# Editing a minibinder against Immunity protein 50

The target is Immunity protein 50 of a polymorphic toxin system from Nocardiopsaceae.

Target sequence: MPGLQALRGAVLDGVWLDAPGHRVIVTLRADRESDQVSHTLVLEGVTDFSFFDDVPEPWAEAQVADIATEHEPGTMRLDVSFETAAAGLAITCAKGVLHRNSRRA

Starting binder sequence: MKKIKEFAELLKKLGISVRFFDEDGYLPIKILPPPNRRFRFTFKGNTLEFRYEDGKTYKIKLN

Predicted structure:
């Protein structure tokens, strides 16, 4: 999936569950910029979603440390790891699209 | 639609931060990253299976 490197350093804004549509939408905001850029990752045909957090204490930001995909015909697995506390997301889906949104006034 | 709202309320009772946007067509539930929590969703047709750290599996029928 092209453009995934842009997600490194971005902070997780939220995970949006469109359950009837079998979609998961992951929103992330700009990493170190003036908060002018956001990313929207739309995952369709979702069959499995896992979130894990290995640290007992609250953390200030869910900043992406690494993101990897494994592609097969009709199936994609997305693995996101965060900088803090070995937390991560794992999602199995049919396909995904990454959108970049600029918040220029 | 009511089942999705009930699911959102369940998440709140479990201490998972959520927002529900009724006006946007009852579509997404925004789940904020909660500390100390592990959870998993599995979509099986019209059923969303939610597994939480309590070891329970909650089944939510989608409309």
């Amino acid at each position: 999936m092209p453009g995934l490197q842009a997600l490194r350093g971005a902070v997780l804004d939220g995970v949006w569950l469109d359950a009837p549509g079998h979609r998961v939408i992951v929103t992330l905001r700009a990493d170190r910029e003036s908060d002018q850029v956001s990313h929207t990752l739309v995952l369709e045909g979702v069959t499995d979603f896992s979130f894990f957090d290995d640290v007992p204490e609250p953390w200030a930001e869910a900043q992406v440390a690494d993101i990897a995909t494994e592609h097969e015909p009709g199936t994609m697995r997305l693995d996101v790891s965060f900088e803090t506390a070995a937390a991560g997301l794992a999602i199995t889906c049919a396909k995904g699209v990454l959108h970049r949104n600029s918040r220029r006034a | 639609m009511k089942k999705i709202k009930e699911f959102a309320e369940l998440l709140k009772k479990l201490g998972i931060s959520v927002r529900f946007f009724d006006e946007d067509g009852y579509l997404p539930i925004k789940i904020l990253p909660p500390p100390n929590r592990r959870f998993r969703f599995t979509f099986k047709g019209n059923t969303l299976e939610f597994r939480y750290e309590d070891g329970k599996t909650y089944k939510i029928k989608l409309n």

All structures and binding changes here are computed predictions rather than measurements.

## Mutant 1: I31Q, P35K, F43P, L62A

Once I31Q, P35K, F43P and L62A are made, the binder is predicted to grip more loosely than the current lead, the starting design. In that design, binder Phe43 rests against target Leu17, Ala19, His22, Val46 and Thr47, and shares a backbone hydrogen bond with Thr47. The mutant cannot be placed reliably. Proline lacks a backbone NH and may disrupt the strand, though the other edits could contribute.

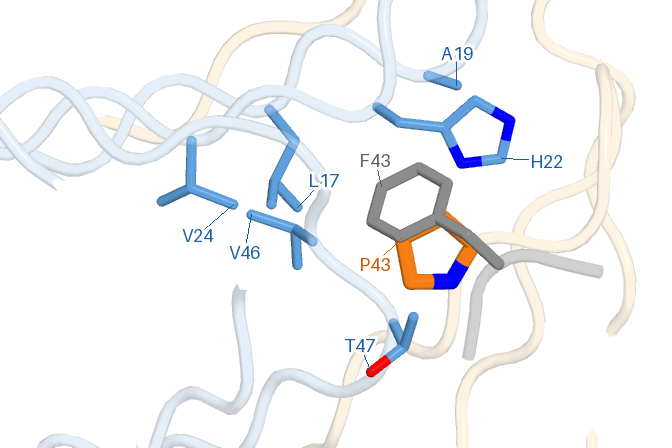
F43P, with the old side chain in gray, the new one in orange, and target residues including Leu17, His22 and Thr47 in blue. The close-ups each come from a single predicted structure, whose polar contacts are dashed; the description keeps to bonds found in a majority of the models.

## Mutant 2: F21W, P34D, N36H

Consider F21W, P34D and N36H, which together tend to leave predicted binding alone. Binder position 21 lets go of target Trp16, and position 34 now only grazes target Phe51. The new histidine trades contacts with target Asp53 and Pro56 for one with Pro58. The original contacts seem replaceable, and the lead stays.

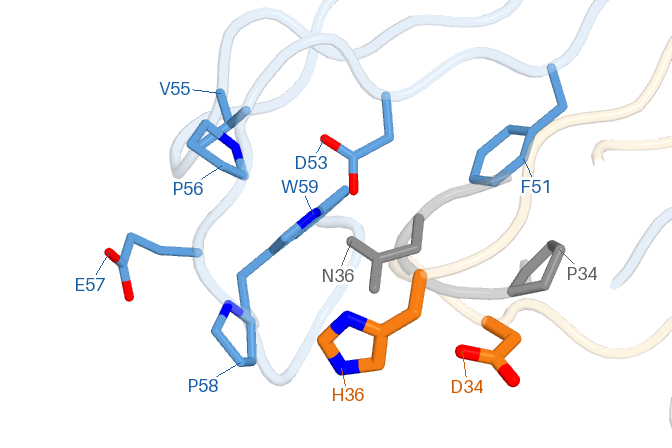
N36H and P34D near target Phe51, Asp53, Pro56 and Pro58.

## Mutant 3: N36G

If N36G is introduced, the predicted verdict for binding is no change, and the edit is not kept. Binder Gly36 gives up packing against target Pro56 but still hydrogen-bonds to Asp53 through its backbone, which may explain why the side chain is dispensable.

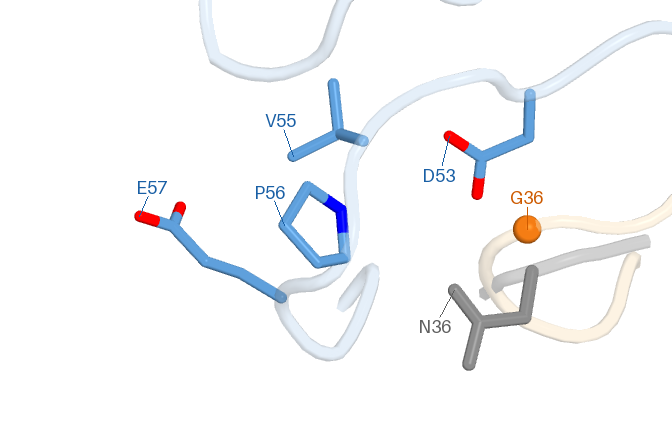
N36G beside target Asp53 and Pro56.

## Mutant 4: I4L, F7R, P33F, N36M

The modelled complex bearing I4L, F7R, P33F and N36M is likely looser than with the current lead. No dependable binding mode emerges. In the lead, binder Pro33 nestles among target Leu12, Phe51 and Trp59, while binder Phe7 touches target Leu17. Added bulk at the first site or charge at the second could hurt, but neither is tested alone.

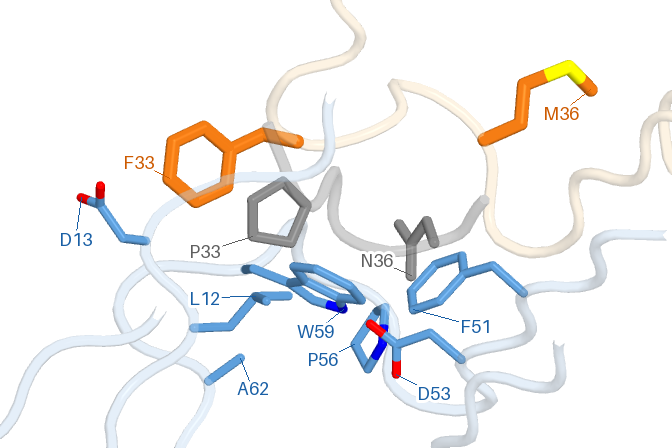
P33F and N36M with target Leu12, Phe51, Asp53 and Trp59.

## Mutant 5: K30N, R37F, F39L

Once K30N, R37F and F39L are made, the binder is expected to hold on more loosely than the current lead. Its placement becomes uncertain. The edits remove both the charge that binder Lys30 pairs with target Asp13 and the ring that binder Phe39 lays against target Phe49 and Phe51. Either loss might matter.

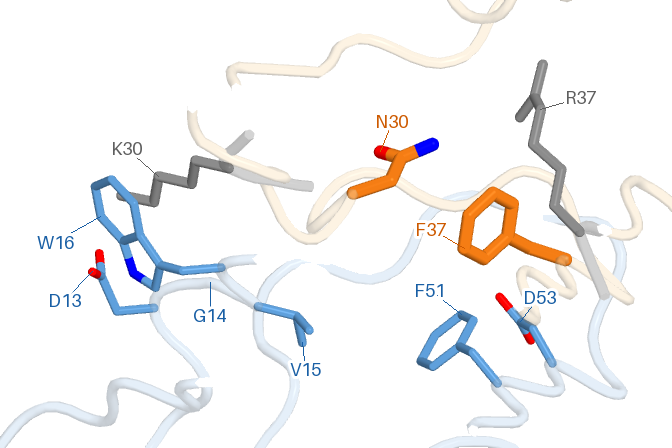
K30N and R37F, overlaid on the earlier design's pose, near target Asp13, Trp16, Phe51 and Asp53.

## Mutant 6: G45K

Consider G45K, which has little effect on predicted binding and is not adopted. Binder Gly45, in a loop, makes a backbone hydrogen bond to target His22, whereas lysine merely brushes that residue. The bond appears to contribute little.

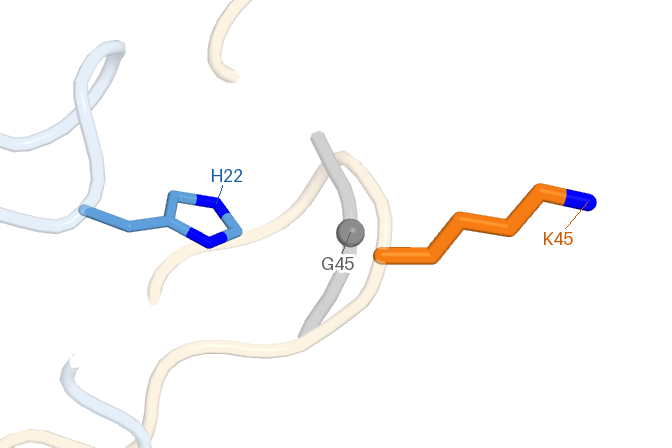
G45K next to target His22.

## Mutant 7: I29V, F41Y, F43T

If I29V, F41Y and F43T are introduced, the computed verdict is impaired binding. The lead's Phe41 sits against target Leu17 and Phe49, a greasy setting that may not suit tyrosine's hydroxyl. Threonine at binder position 43 also offers less hydrophobic surface. Without a trustworthy mutant complex, both explanations remain tentative.

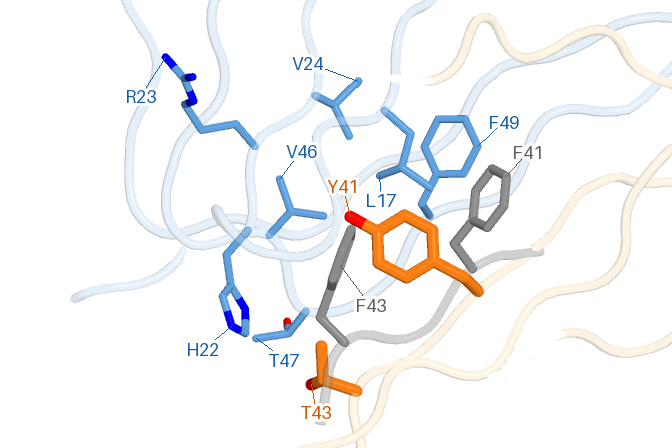
F41Y and F43T among target Leu17, His22, Val46 and Phe49.

## Mutant 8: L27V, F39V, F41I

The predicted complex carrying L27V, F39V and F41I is likely weaker than the current lead's, and its geometry is unresolved. Binder Phe39 and Phe41, on the third strand, pair their backbones with target Phe51 and Phe49 and add aromatic packing. Valine and isoleucine suit strands well, but may be too small to cover this surface.

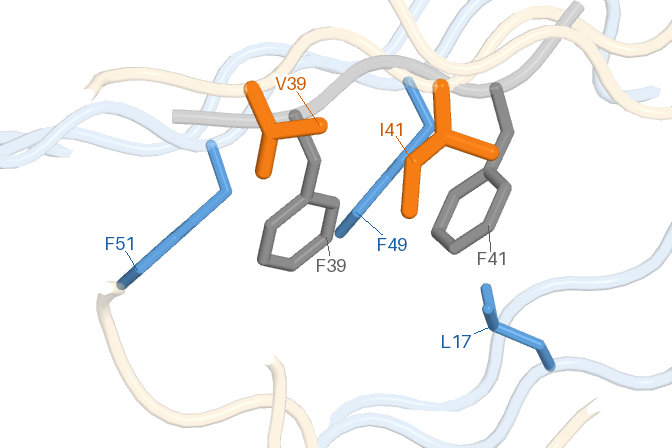
F41I and F39V with target Leu17, Phe49 and Phe51.

## Mutant 9: R40H, F43Y, L62G

Once R40H, F43Y and L62G are made, the modelled grip is looser than the current lead's. In the lead, binder Arg40 forms a salt bridge with target Asp48, and binder Leu62 leans on target Ala19. The edits remove those side chains and add a hydroxyl at the largely nonpolar site of binder position 43. No firm structure shows which matters.

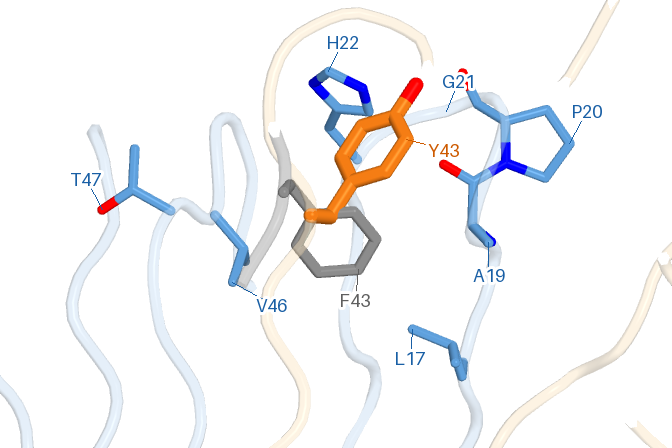
F43Y, overlaid on the earlier design's pose, near target Leu17, Ala19, His22 and Val46.

## Mutant 10: K30Q, N36G, R40K, F43L

Consider K30Q, N36G, R40K and F43L, which leave computed binding about level, so the starting design remains the lead. The salt bridges to target Asp13 and Asp48 both vanish, suggesting neither is essential here. Binder Leu43 keeps the backbone bond to target Thr47 and still meets Ala19, His22 and Val46, so an aromatic ring seems optional.

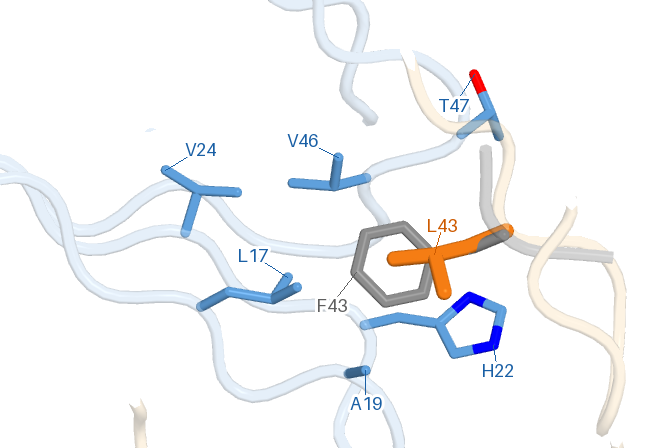
F43L with target Ala19, His22, Val46 and Thr47.

## Mutant 11: P28F

If P28F is introduced, the predicted verdict is a large improvement, and this mutant becomes the current lead. On the binder's second strand, Pro28 packs only against target Trp16, while phenylalanine spreads across Asp13, Gly14, Val15 and Trp16. Binder Tyr26 also gains packing with target Trp16 and Asp18 and a hydrogen bond to Arg23.

The broader coverage apparently outweighs the losses, which include the backbone bond between binder Ile29 and target Leu17.

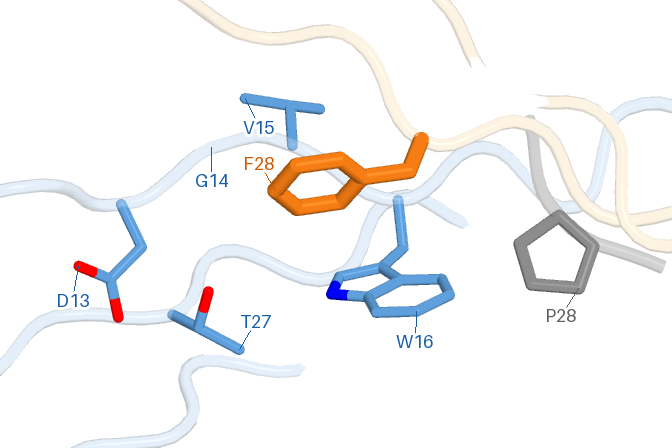
P28F, with the old binder overlaid on the new pose, beside target Asp13, Gly14, Val15 and Trp16.

## Mutant 12: F7I, F28I, R38L

The complex bearing F7I, F28I and R38L is predicted to be far looser than with the current lead. It has no convincing arrangement. Branched isoleucine may fail to cover the target strand around Gly14 as binder Phe28's flat ring does, although the salt bridge from binder Arg38 to target Asp54 is removed too.

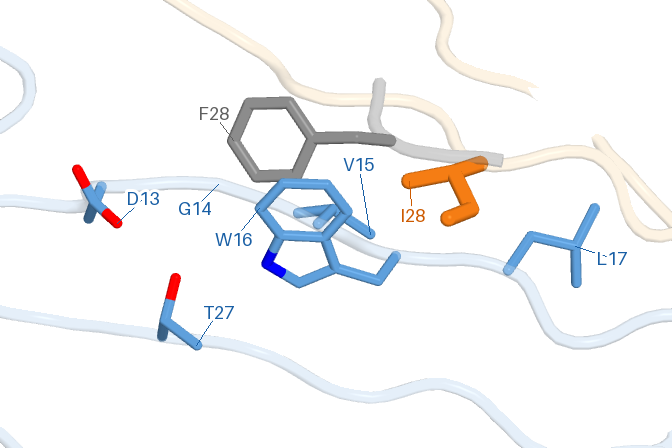
F28I near target Asp13, Gly14, Val15 and Trp16.

## Mutant 13: R38Y

Once R38Y is made, the binder is expected to grip about as tightly as the current lead, which stays. Tyrosine loses the salt bridge to target Asp54 and only skims Phe52. Binder Arg38 thus looks replaceable, which points toward F28I as a likelier cause of the previous drop.

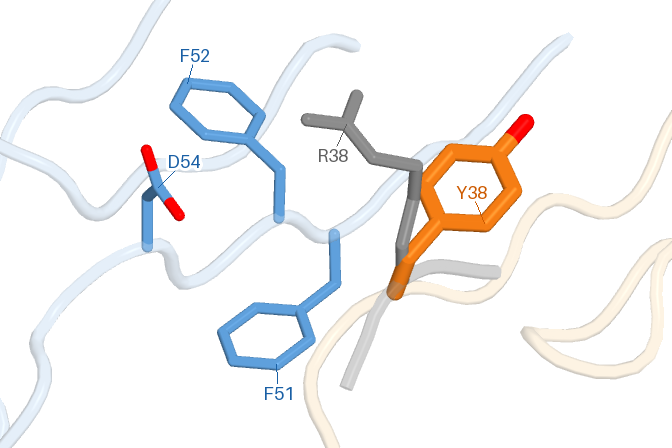
R38Y beside target Phe51, Phe52 and Asp54.

## Mutant 14: Y26A

Consider Y26A, which tends to worsen predicted binding. Alanine cannot reproduce binder Tyr26's packing with target Trp16 and Asp18 or its hydrogen bond to Arg23. Binder Leu32 also loses its contacts around target Trp59. This single edit suggests that the tyrosine helps seat the current lead.

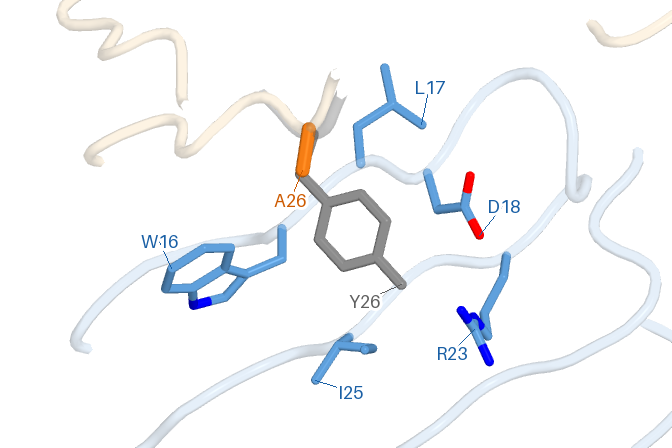
Y26A with target Trp16, Asp18 and Arg23.

## Mutant 15: F21Y, N36M, F39N, L48K

If F21Y, N36M, F39N and L48K are introduced, the predicted verdict is severe impairment. The binder finds no reliable position. Swapping its Phe39 for polar asparagine plausibly leaves target Phe49 and Phe51 poorly covered, and lysine might disturb the binder's fourth strand, but the effects cannot be separated.

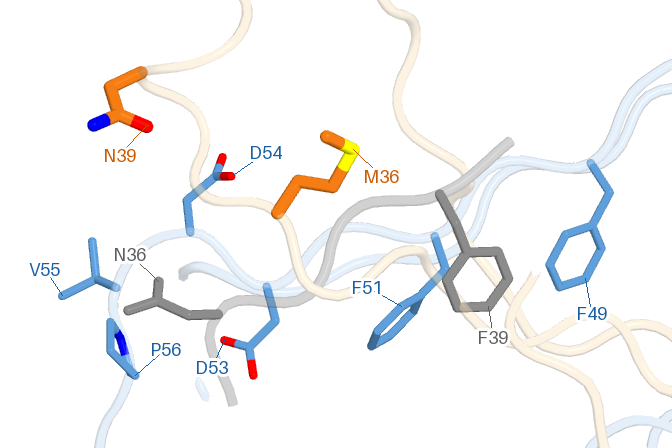
F39N and N36M, overlaid on the earlier design's pose, near target Phe49, Phe51 and Asp53.

## Mutant 16: N36G, F43L, K44T

The modelled complex bearing N36G, F43L and K44T is likely tighter than with the current lead, and all three edits carry forward. Binder Leu43 loses packing with target Leu17 and Thr47 but keeps its backbone bond, and binder Thr44 lightly touches target His22.

Binder Pro34 and Pro35 gain packing against target Phe51, perhaps because glycine lets their loop adjust. Yet N36G alone is neutral in the starting design, so no single edit earns the credit.

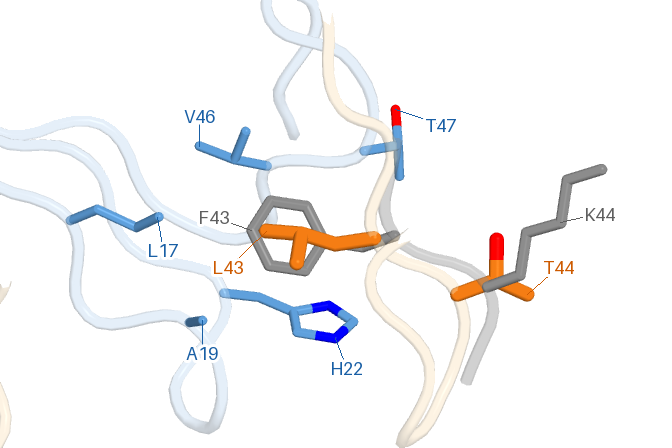
F43L and K44T near target Ala19, His22, Val46 and Thr47.

## Mutant 17: L27D, L32F, P34Q, R37Q

Once L27D, L32F, P34Q and R37Q are made, the binder is predicted to grip more tightly than the current lead, and replaces it. Binder Gln37 retains the backbone bond to target Asp53 and adds packing against Phe51. Binder Phe28 now reaches target Asp18 and Ile25, and the backbone bond to target Leu17 passes from binder position 27 to Ile29.

Meanwhile, binder positions 26, 32 and 34 shed most of their contacts. This mixed exchange does not clearly explain the gain.

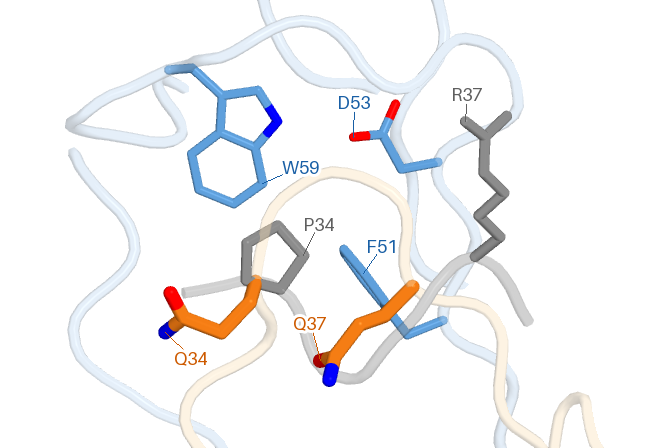
R37Q and P34Q with target Phe51, Asp53 and Trp59.

## Mutant 18: Y26D, K30Q, E53K

Consider Y26D, K30Q and E53K, which together tend to weaken predicted binding and are not kept. Binder Gln30 still touches target Trp16 but loses the salt bridge to Asp13. Mutant 10 tolerates that loss, so either context matters or the other edits do. Binder Asp26 might be repelled by target Asp18, while binder position 53 makes no lasting contact before or after.

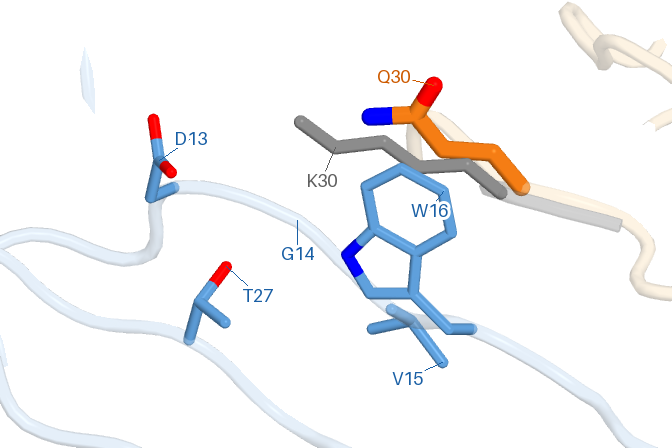
K30Q beside target Asp13 and Trp16.

## The final design

The best design is mutant 17, predicted to bind far better than the start, with a confidently modelled interface. It carries L27D, P28F, L32F, P34Q, N36G, R37Q, F43L and K44T.

Final sequence: MKKIKEFAELLKKLGISVRFFDEDGYDFIKIFPQPGQRFRFTLTGNTLEFRYEDGKTYKIKLN

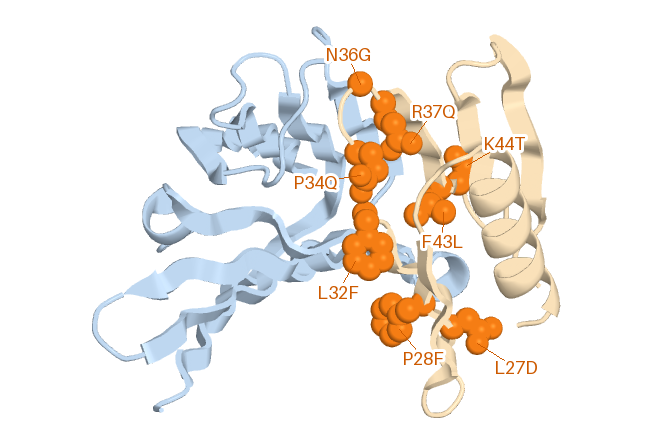
The whole final complex, with the target in pale blue, the binder in pale orange and side chains that differ from the start as orange spheres.

## What this target wants

The predictions favor a binder that pairs backbones with two target stretches: binder Ile29 and Ile31 with target Leu17 and Val15, and binder positions 37 to 43 with target Thr47 to Asp53.

On that frame, they favor large hydrophobic side chains. Binder Phe28, near target Trp16, has the clearest support. Phenylalanines at binder positions 39 and 41 appear suited to target Leu17, Phe49 and Phe51, though that evidence comes from combined edits. Binder position 43 accepts leucine or phenylalanine. Binder Tyr26 helps when it reaches target Trp16, Asp18 and Arg23, but the final design does without those contacts.

Salt bridges seem secondary, although binder Lys30 may be worth keeping, and binder positions 36, 38 and 45 each tolerate a very different side chain. The predictions caution against shrinking binder positions 28, 39 or 41, adding polarity at 39, 41 or 43, and putting proline in the paired third strand.